An isoleucine on one of the target's strands offered a binder both backbone hydrogen bonds and a greasy side chain. Near it lay an alanine-rich helix edged with positive charges. The target was a DUF4224 domain-containing protein from Luteibacter, possibly just one domain of it, and the binder was a 75-residue miniprotein.

Target sequence: MALFLTRDELVEISDRKQRAKVAAWLTANGYRFEIAADGWPRVLRAAVEAKLMPTSGKRTIQRKEPDFSAYGTSTKAA

Starting binder: SEEARRFIETIRETLQVIYEENGGSSKPRFTVAEYGEDNSVYLKAELEIGGKTTYAYFRTENEEAAEAAAEILNQ

Backbone model:
């Protein structure tokens, strides 16, 4: 499975067939991407999967079980 | 050069559509950046969309093409 979405996958998720429209769709939906030399966006598969399933249980414990004791690690205030 | 011309055309096409579909409001500004161990060069476009600053990155391996493109696109 490729690190970046394939062109066919980009077309599928955006419902766009033109590279510039795909890039516009990615921009509108807040994805990070770069435009390769062939003009097509490159976007990480993991980033797309996370956004399409924004509450996936694979990434964070708070989704399933908010545990303040585990959450007690201090976050830098700056 | 032919490579710079194609690079500029790709950038213009892409940014025009981005602005049309997302509501771009200011003239994009372009800078050349180099990243990575493979000497990849990027043309970084600073965009204003919906009142927020957003960046688009266009990758090339040709620094001269990126510099020529930046000069032309910033006019």
């Amino acid at each position: 499975m490729a690190l970046f979405l394939t062109r066919d996958e980009l077309v599928e998720i955006s419902d766009r067939k033109q590279r510039a429209k795909v890039a516009a769709w990615l921009t509108a939906n807040g994805y990070r991407f770069e435009i390769a030399a062939d003009g097509w966006p490159r976007v990480l598969r993991a980033a797309v999967e996370a956004k399409l399933m924004p509450t996936s249980g694979k990434r964070t414990i708070q989704r399933k079980e908010p545990d303040f004791s585990a959450y007690g690690t201090s976050t830098k205030a700056a | 050069s032919e490579e710079a011309r194609r690079f500029i055309e790709t950038i213009r096409e892409t940014l025009q559509v981005i602005y049309e579909e997302n509501g771009g409001s200011s003239k994009p500004r372009f800078t050349v950046a180099e990243y990575g161990e493979d000497n990849s060069v990027y043309l970084k476009a600073e965009l204003e969309i919906g009142g927020k600053t957003t960046y688009a990155y266009f990758r090339t391996e040709n620094e001269e093409a990126a510099e020529a493109a930046a000069e032309i696109l910033n006019q």

The binder's first helix lay against the target's helix, while its third strand paired with the target's strand at that isoleucine, Ile35. Each step edited the parent sequence, the best binder up to that point. All structures and binding outcomes here were predicted by computer, and none was measured.

## Step 1: First helix and second strand

The first edits were Val17Ile + Tyr42Leu. Helical Val17 rested against target Ala20 and Lys21, and strand residue Tyr42 hydrogen-bonded to target Glu34. Predicted affinity rose, and this became the parent sequence. Ile17 kept the same neighbors, Leu42 touched Glu34 without the hydrogen bond, and binder Arg59 gained a backbone bond to target Ala37. Isoleucine's extra carbon may have filled the space between the helices better, though either edit could have been responsible.

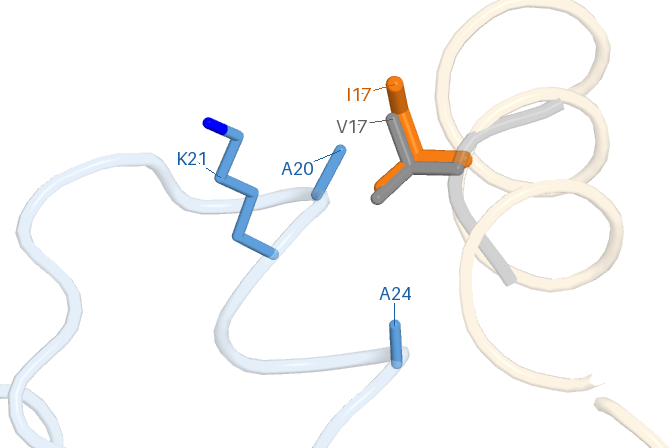
Val17Ile beside target Ala20, Lys21 and Ala24, with the old side chain gray, the new one orange and target residues blue. Here and below, any dashes link polar atoms that lie close in one sampled model; the text counts only contacts that most of the models share.

## Step 2: First and third strands

In Ala33Ile + Tyr57Asp, the alanine had no lasting target contact, whereas Tyr57 lay against target Arg32 and Glu34 and shared a backbone bond with Ile35. The pair lowered predicted affinity. Ile33 also stayed clear of the target, and Asp57 kept the backbone bond but lost Arg32. A short acid was probably a poor substitute for a broad ring, especially beside a glutamate.

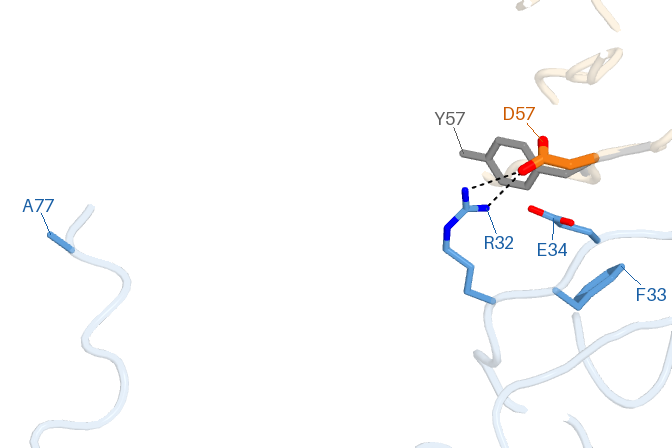
Tyr57Asp with target Arg32, Phe33 and Glu34.

## Step 3: Helix and pairing strand

Ile17Phe + Phe58Tyr changed the residue facing target Ala20 and Lys21 and the ring resting on target Ile35. Predicted affinity fell sharply. Both replacements kept those partners, but binder Ile18 lost target Ala23. A ring at 17 may have wedged the helices apart, or the new hydroxyl at 58 may have suited its nonpolar surroundings poorly.

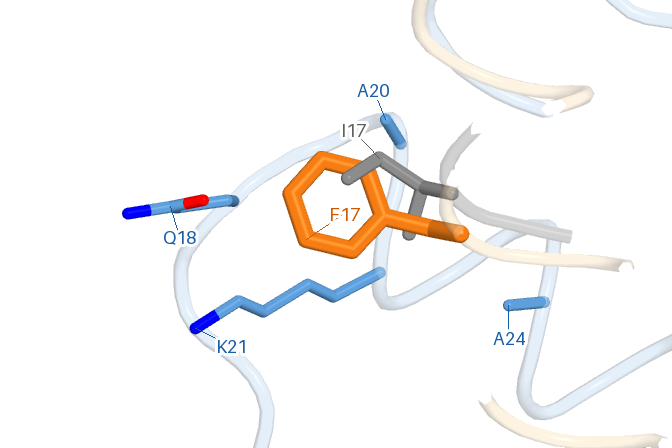
Ile17Phe among target Gln18, Ala20, Lys21 and Ala24.

## Step 4: One helical turn apart

Next came Ile17Trp + Glu21Asp. Ile17 met target Ala20 and Lys21, while binder Glu21 touched target Ala24 and formed a salt bridge with Arg16. There was a fall in predicted affinity. The edited positions kept their contacts, yet Ile18 again lost target Ala23, and binder Asn22 lost its hydrogen bond to the Ala24 backbone. Bulk at 17 plausibly disturbed the neighbors' fit.

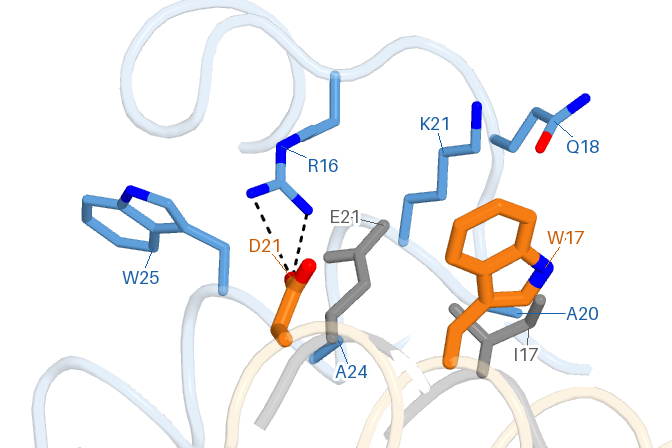
Ile17Trp + Glu21Asp near target Arg16, Ala20, Lys21 and Ala24.

## Step 5: Along the third strand

Tyr57His + Arg59Glu replaced the ring against target Arg32 and Glu34 and the arginine that salt-bridged Glu34 and bonded to the backbone of Ile35 and Ala37. Predicted affinity dropped. His57 missed Arg32, and Glu59 lost the Ala37 bond. Glu59 found a salt bridge with target Arg42, but probably paid for bringing its negative charge close to Glu34.

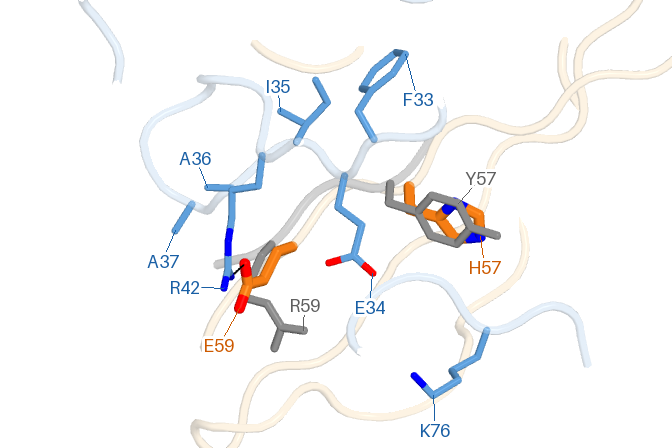
Tyr57His + Arg59Glu with target Glu34, Ile35, Ala37 and Arg42.

## Step 6: Positions 14 and 47

Before Thr14Ile + Leu47Tyr, helical Thr14 touched target Ile35, and Leu47, on the second strand, made no persistent target contact. With these edits predicted affinity rose, and both joined the parent sequence. Ile14 reached target Ala20 as well as Ile35, while Tyr47 only grazed Thr27. A hydrophobic bridge between the target's helix and strand was the likelier cause, although neither edit was tested alone. Binder Arg59 lost its bond to target Ala37, which suggested that the bond was dispensable.

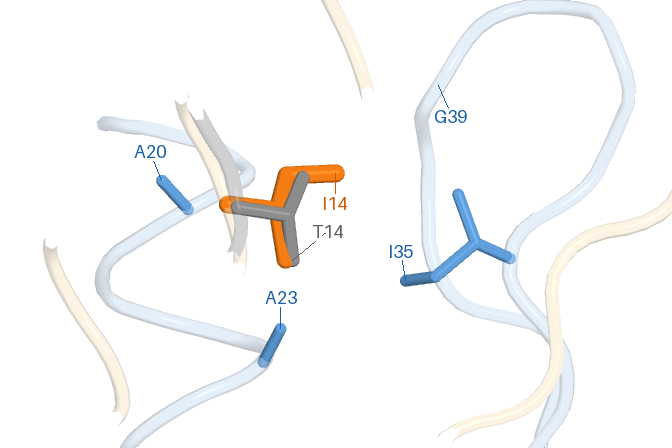
Thr14Ile among target Ala20, Ala23, Ile35 and Gly39.

## Step 7: Positions 17 and 59

Ile17Thr + Arg59Glu altered the contact with target Ala20 and Lys21 and the salt bridge to target Glu34. The result was lower predicted affinity. Thr17 kept its neighbors but offered less nonpolar surface. Glu59 again paired with target Arg42 while sitting near Glu34, and binder Tyr57 lost target Arg32. Both edits could have contributed.

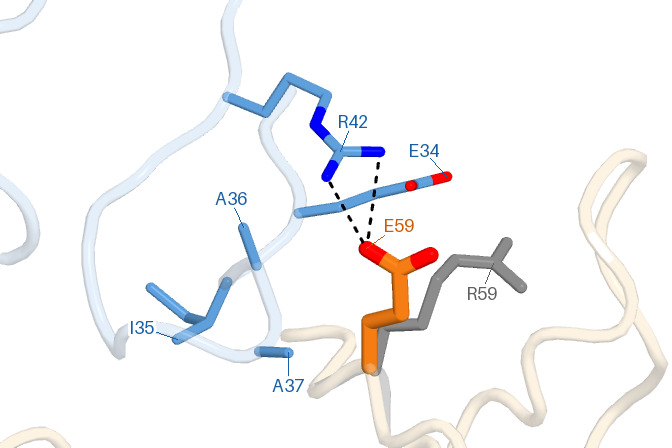
Arg59Glu beside target Glu34, Ala36 and Arg42.

## Step 8: Strand and nearby loop

Tyr57Asp + Asn62Ser exchanged the ring on target Arg32 and Glu34 and a loop residue with no regular target contact. Predicted affinity fell steeply. Ser62 remained outside the interface, while Asp57 lost Arg32 and placed its charge near Glu34. Lost packing and repulsion were the probable causes.

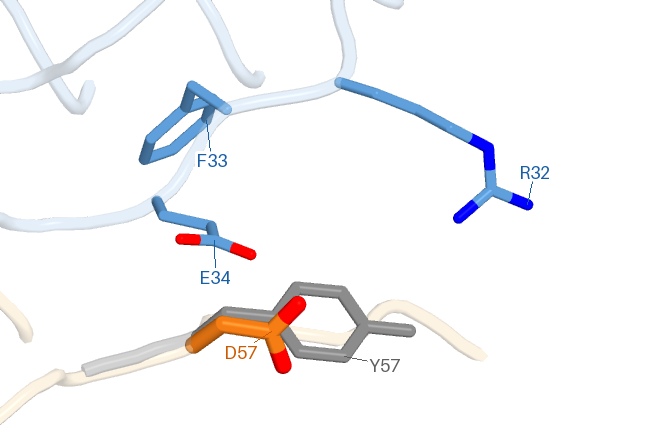
Tyr57Asp facing target Arg32, Phe33 and Glu34.

## Step 9: Positions 10 and 57

In Thr10Ile + Tyr57Asp, helical Thr10 had only brushed target Arg19 and Gly39, while Tyr57 had lain on Arg32 and Glu34. A large fall in predicted affinity followed. Ile10 settled against Arg19, but Asp57 merely skimmed target Phe33 and no longer bonded to Ile35. The strand pairing appeared to have loosened at this position.

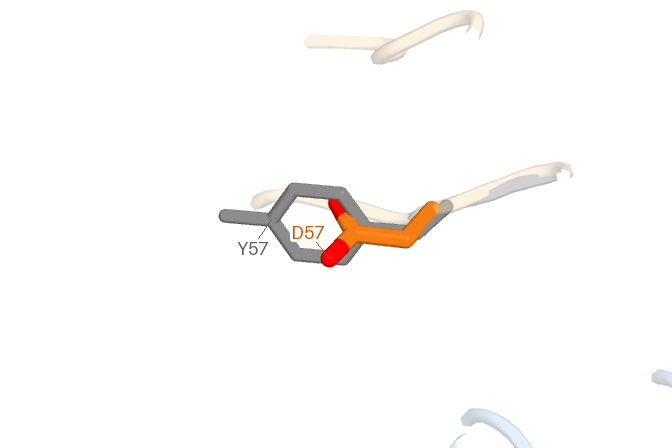
Tyr57Asp, with the old binder overlaid on the new pose and no target residue near enough to draw.

## Step 10: Positions 10 and 35

Thr10Ile + Tyr35Asp paired the edit at the fringe of target Arg19 and Gly39 with one at binder Tyr35, a first-strand residue without sustained target contact. Predicted affinity declined. Ile10 made only glancing contacts and Asp35 no lasting ones, while binder Tyr57 lost target Arg32. The contacts gave no clear explanation, though aspartate is generally a poor strand former.

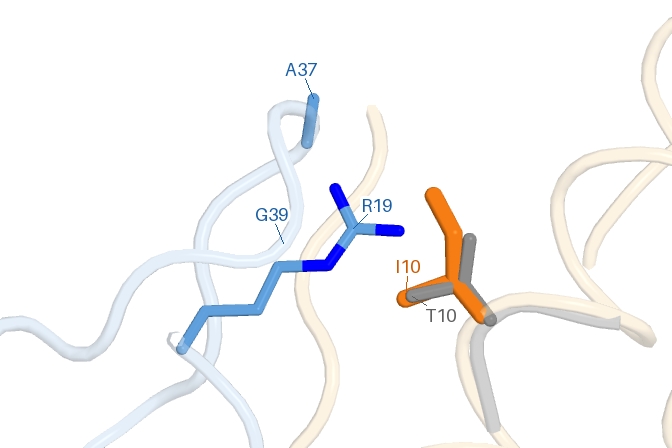
Thr10Ile near target Arg19, Ala37 and Gly39.

## Step 11: Both sides of Phe58

Tyr57Asp + Arg59Glu replaced both third-strand residues that met target Glu34, one with a ring and the other with a positive charge. Predicted affinity plunged. The backbone bonds to target Ile35 survived, and Glu59 salt-bridged Arg42, but both acids now lay near Glu34. This cluster of negative charge probably outweighed the new bridge.

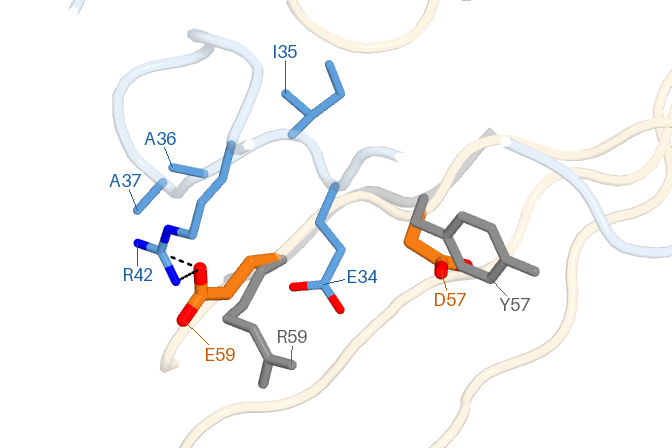
Tyr57Asp + Arg59Glu by target Glu34, Ile35 and Arg42, with the old binder overlaid on the new pose.

## Step 12: Positions 10 and 59

Thr10Ile + Arg59Glu changed the light contact with target Arg19 and Gly39 and the salt bridge to Glu34. Here predicted affinity fell a long way. Ile10 leaned on Gly39, and binder Tyr57 lost target Arg32. Glu59 sat near Glu34 with no bridge to target Arg42, so the likely repulsion went uncompensated.

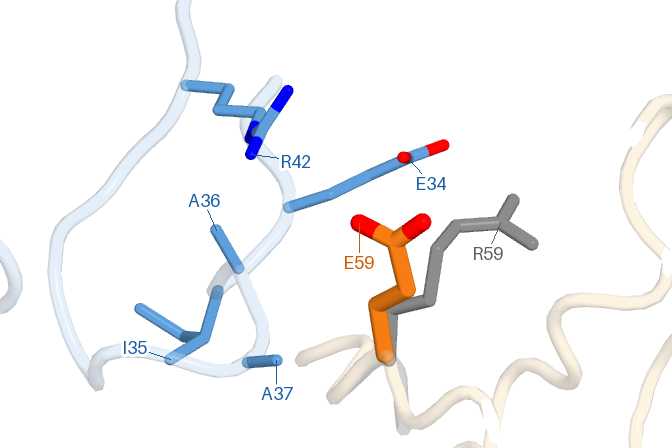
Arg59Glu with target Glu34, Ile35, Ala36 and Arg42.

## Step 13: Positions 18 and 58

Ile18Tyr + Phe58Tyr edited the helical residue nestled against target Ala23 and Ala24 and the ring on target Ile35. The fall in predicted affinity was large. Tyr58 stayed on Ile35, but Tyr18 lay against target Thr27 and Ala28, and the binder shifted. Binder Glu13 lost its salt bridge to target Arg19, and binder Glu21 and Asn22 lost their contacts with Ala24. Tyrosine seemed too large for the space beside the alanines.

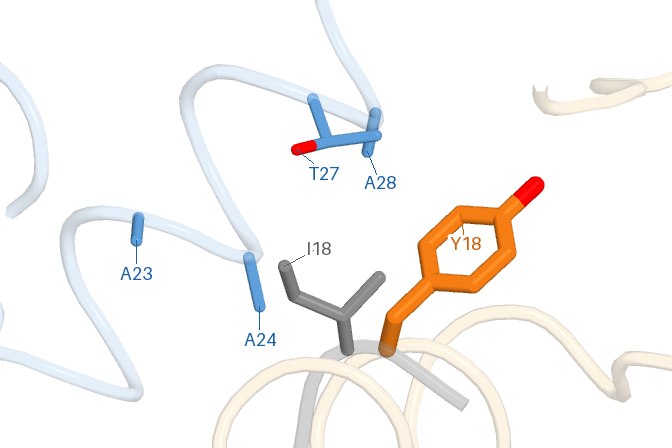
Ile18Tyr along target Ala23, Ala24, Thr27 and Ala28.

## Step 14: Positions 22 and 57

Ahead of Asn22His + Tyr57Glu, helical Asn22 hydrogen-bonded to the backbone of target Ala24 and touched Ala28, while Tyr57 covered Arg32 and Glu34. Predicted affinity dropped markedly. His22 kept only Ala28, and Glu57 just brushed target Arg32 and Phe33, losing the Ile35 bond. The helix and strand contacts had probably both weakened.

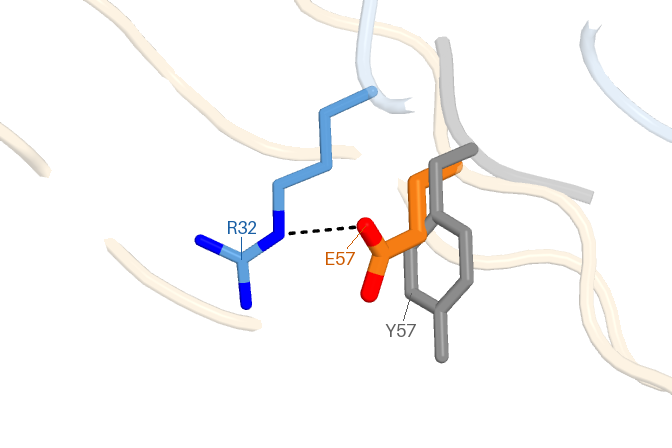
Tyr57Glu near target Arg32, with the old binder overlaid on the new pose.

## Step 15: An exchange within the helix

Ile17Glu + Glu21Ile swapped the hydrophobic residue against target Ala20 and Lys21 with the acid that bridged to target Arg16. The swap reduced predicted affinity. Glu17 formed a salt bridge with Lys21, and Ile21 touched target Ala24, but the Arg16 bridge was gone. The new ion pair apparently did not repay that loss and the placing of a charge beside Ala20.

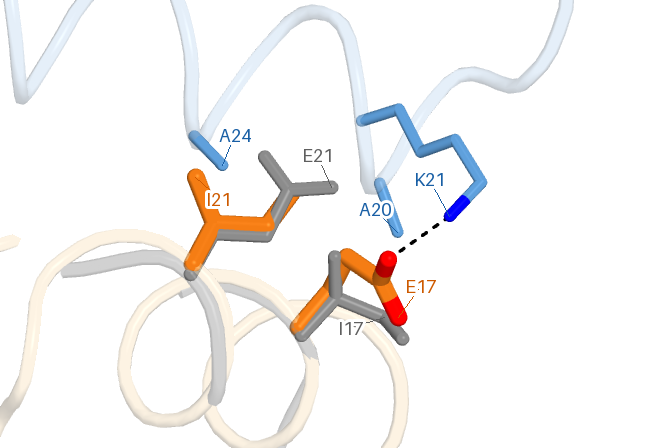
Ile17Glu + Glu21Ile by target Ala20, Lys21 and Ala24, with the old binder overlaid on the new pose.

## Step 16: Positions 7 and 57

Phe7Ala + Tyr57Asn removed a helical ring with no stable target contact and the ring on target Arg32 and Glu34. Predicted affinity fell heavily. Asn57 kept Glu34 and the Ile35 bond but lost Arg32, to which binder Tyr55 now hydrogen-bonded. Since asparagine is neutral, the ring itself may have mattered, although removing Phe7 could also have unsettled the binder's fold.

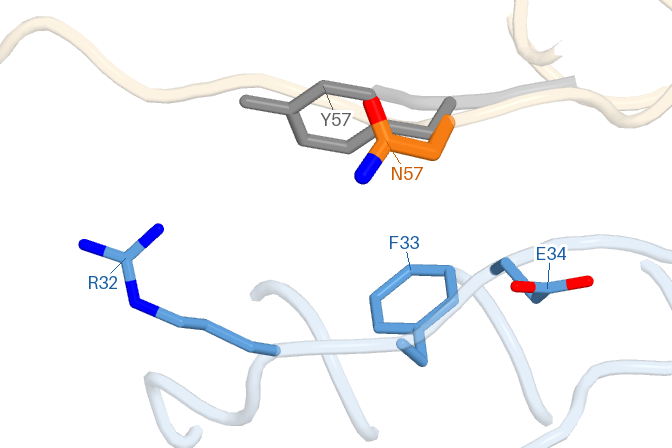
Tyr57Asn beside target Arg32, Phe33 and Glu34.

## The final design

The best design came from step 6 and carried Thr14Ile + Val17Ile + Tyr42Leu + Leu47Tyr. Its predicted affinity was far above that of the starting binder, and its interface was modelled with confidence.

Final binder: SEEARRFIETIREILQIIYEENGGSSKPRFTVAEYGEDNSVLLKAEYEIGGKTTYAYFRTENEEAAEAAAEILNQ

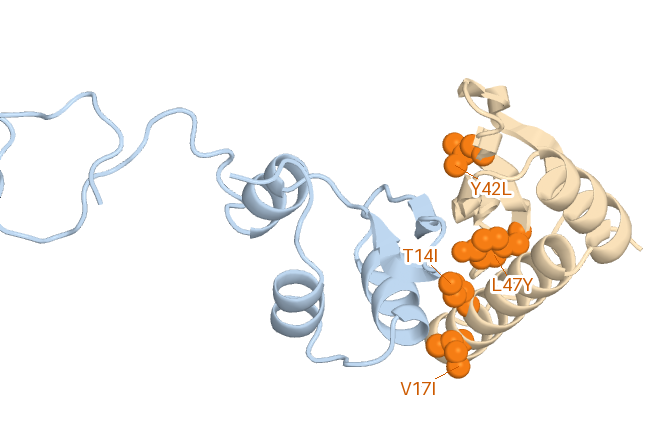
The final complex, with the target pale blue, the binder pale orange and side chains that differ from the start as orange spheres.

Because edits always came in pairs, preferences at single positions remained inferences. Against the target's helix, the predictions favored medium-sized aliphatic side chains, with isoleucine at binder positions 14, 17 and 18. Around these, binder Glu13 and Glu21 paired with target Arg19 and Arg16, and binder Asn22 bonded to the Ala24 backbone.

Along the target's strand, the predictions favored backbone pairing with Ile35, supported by a tyrosine at binder position 57 against target Arg32 and Glu34, a phenylalanine at 58 on Ile35, and an arginine at 59 to complement Glu34. Leucine sufficed at binder position 42. They disfavored designs with aromatic bulk at 17 or 18, polar residues at 17, an added hydroxyl at 58, smaller polar residues at 57, and above all acids at 57 or 59, next to the target's Glu34.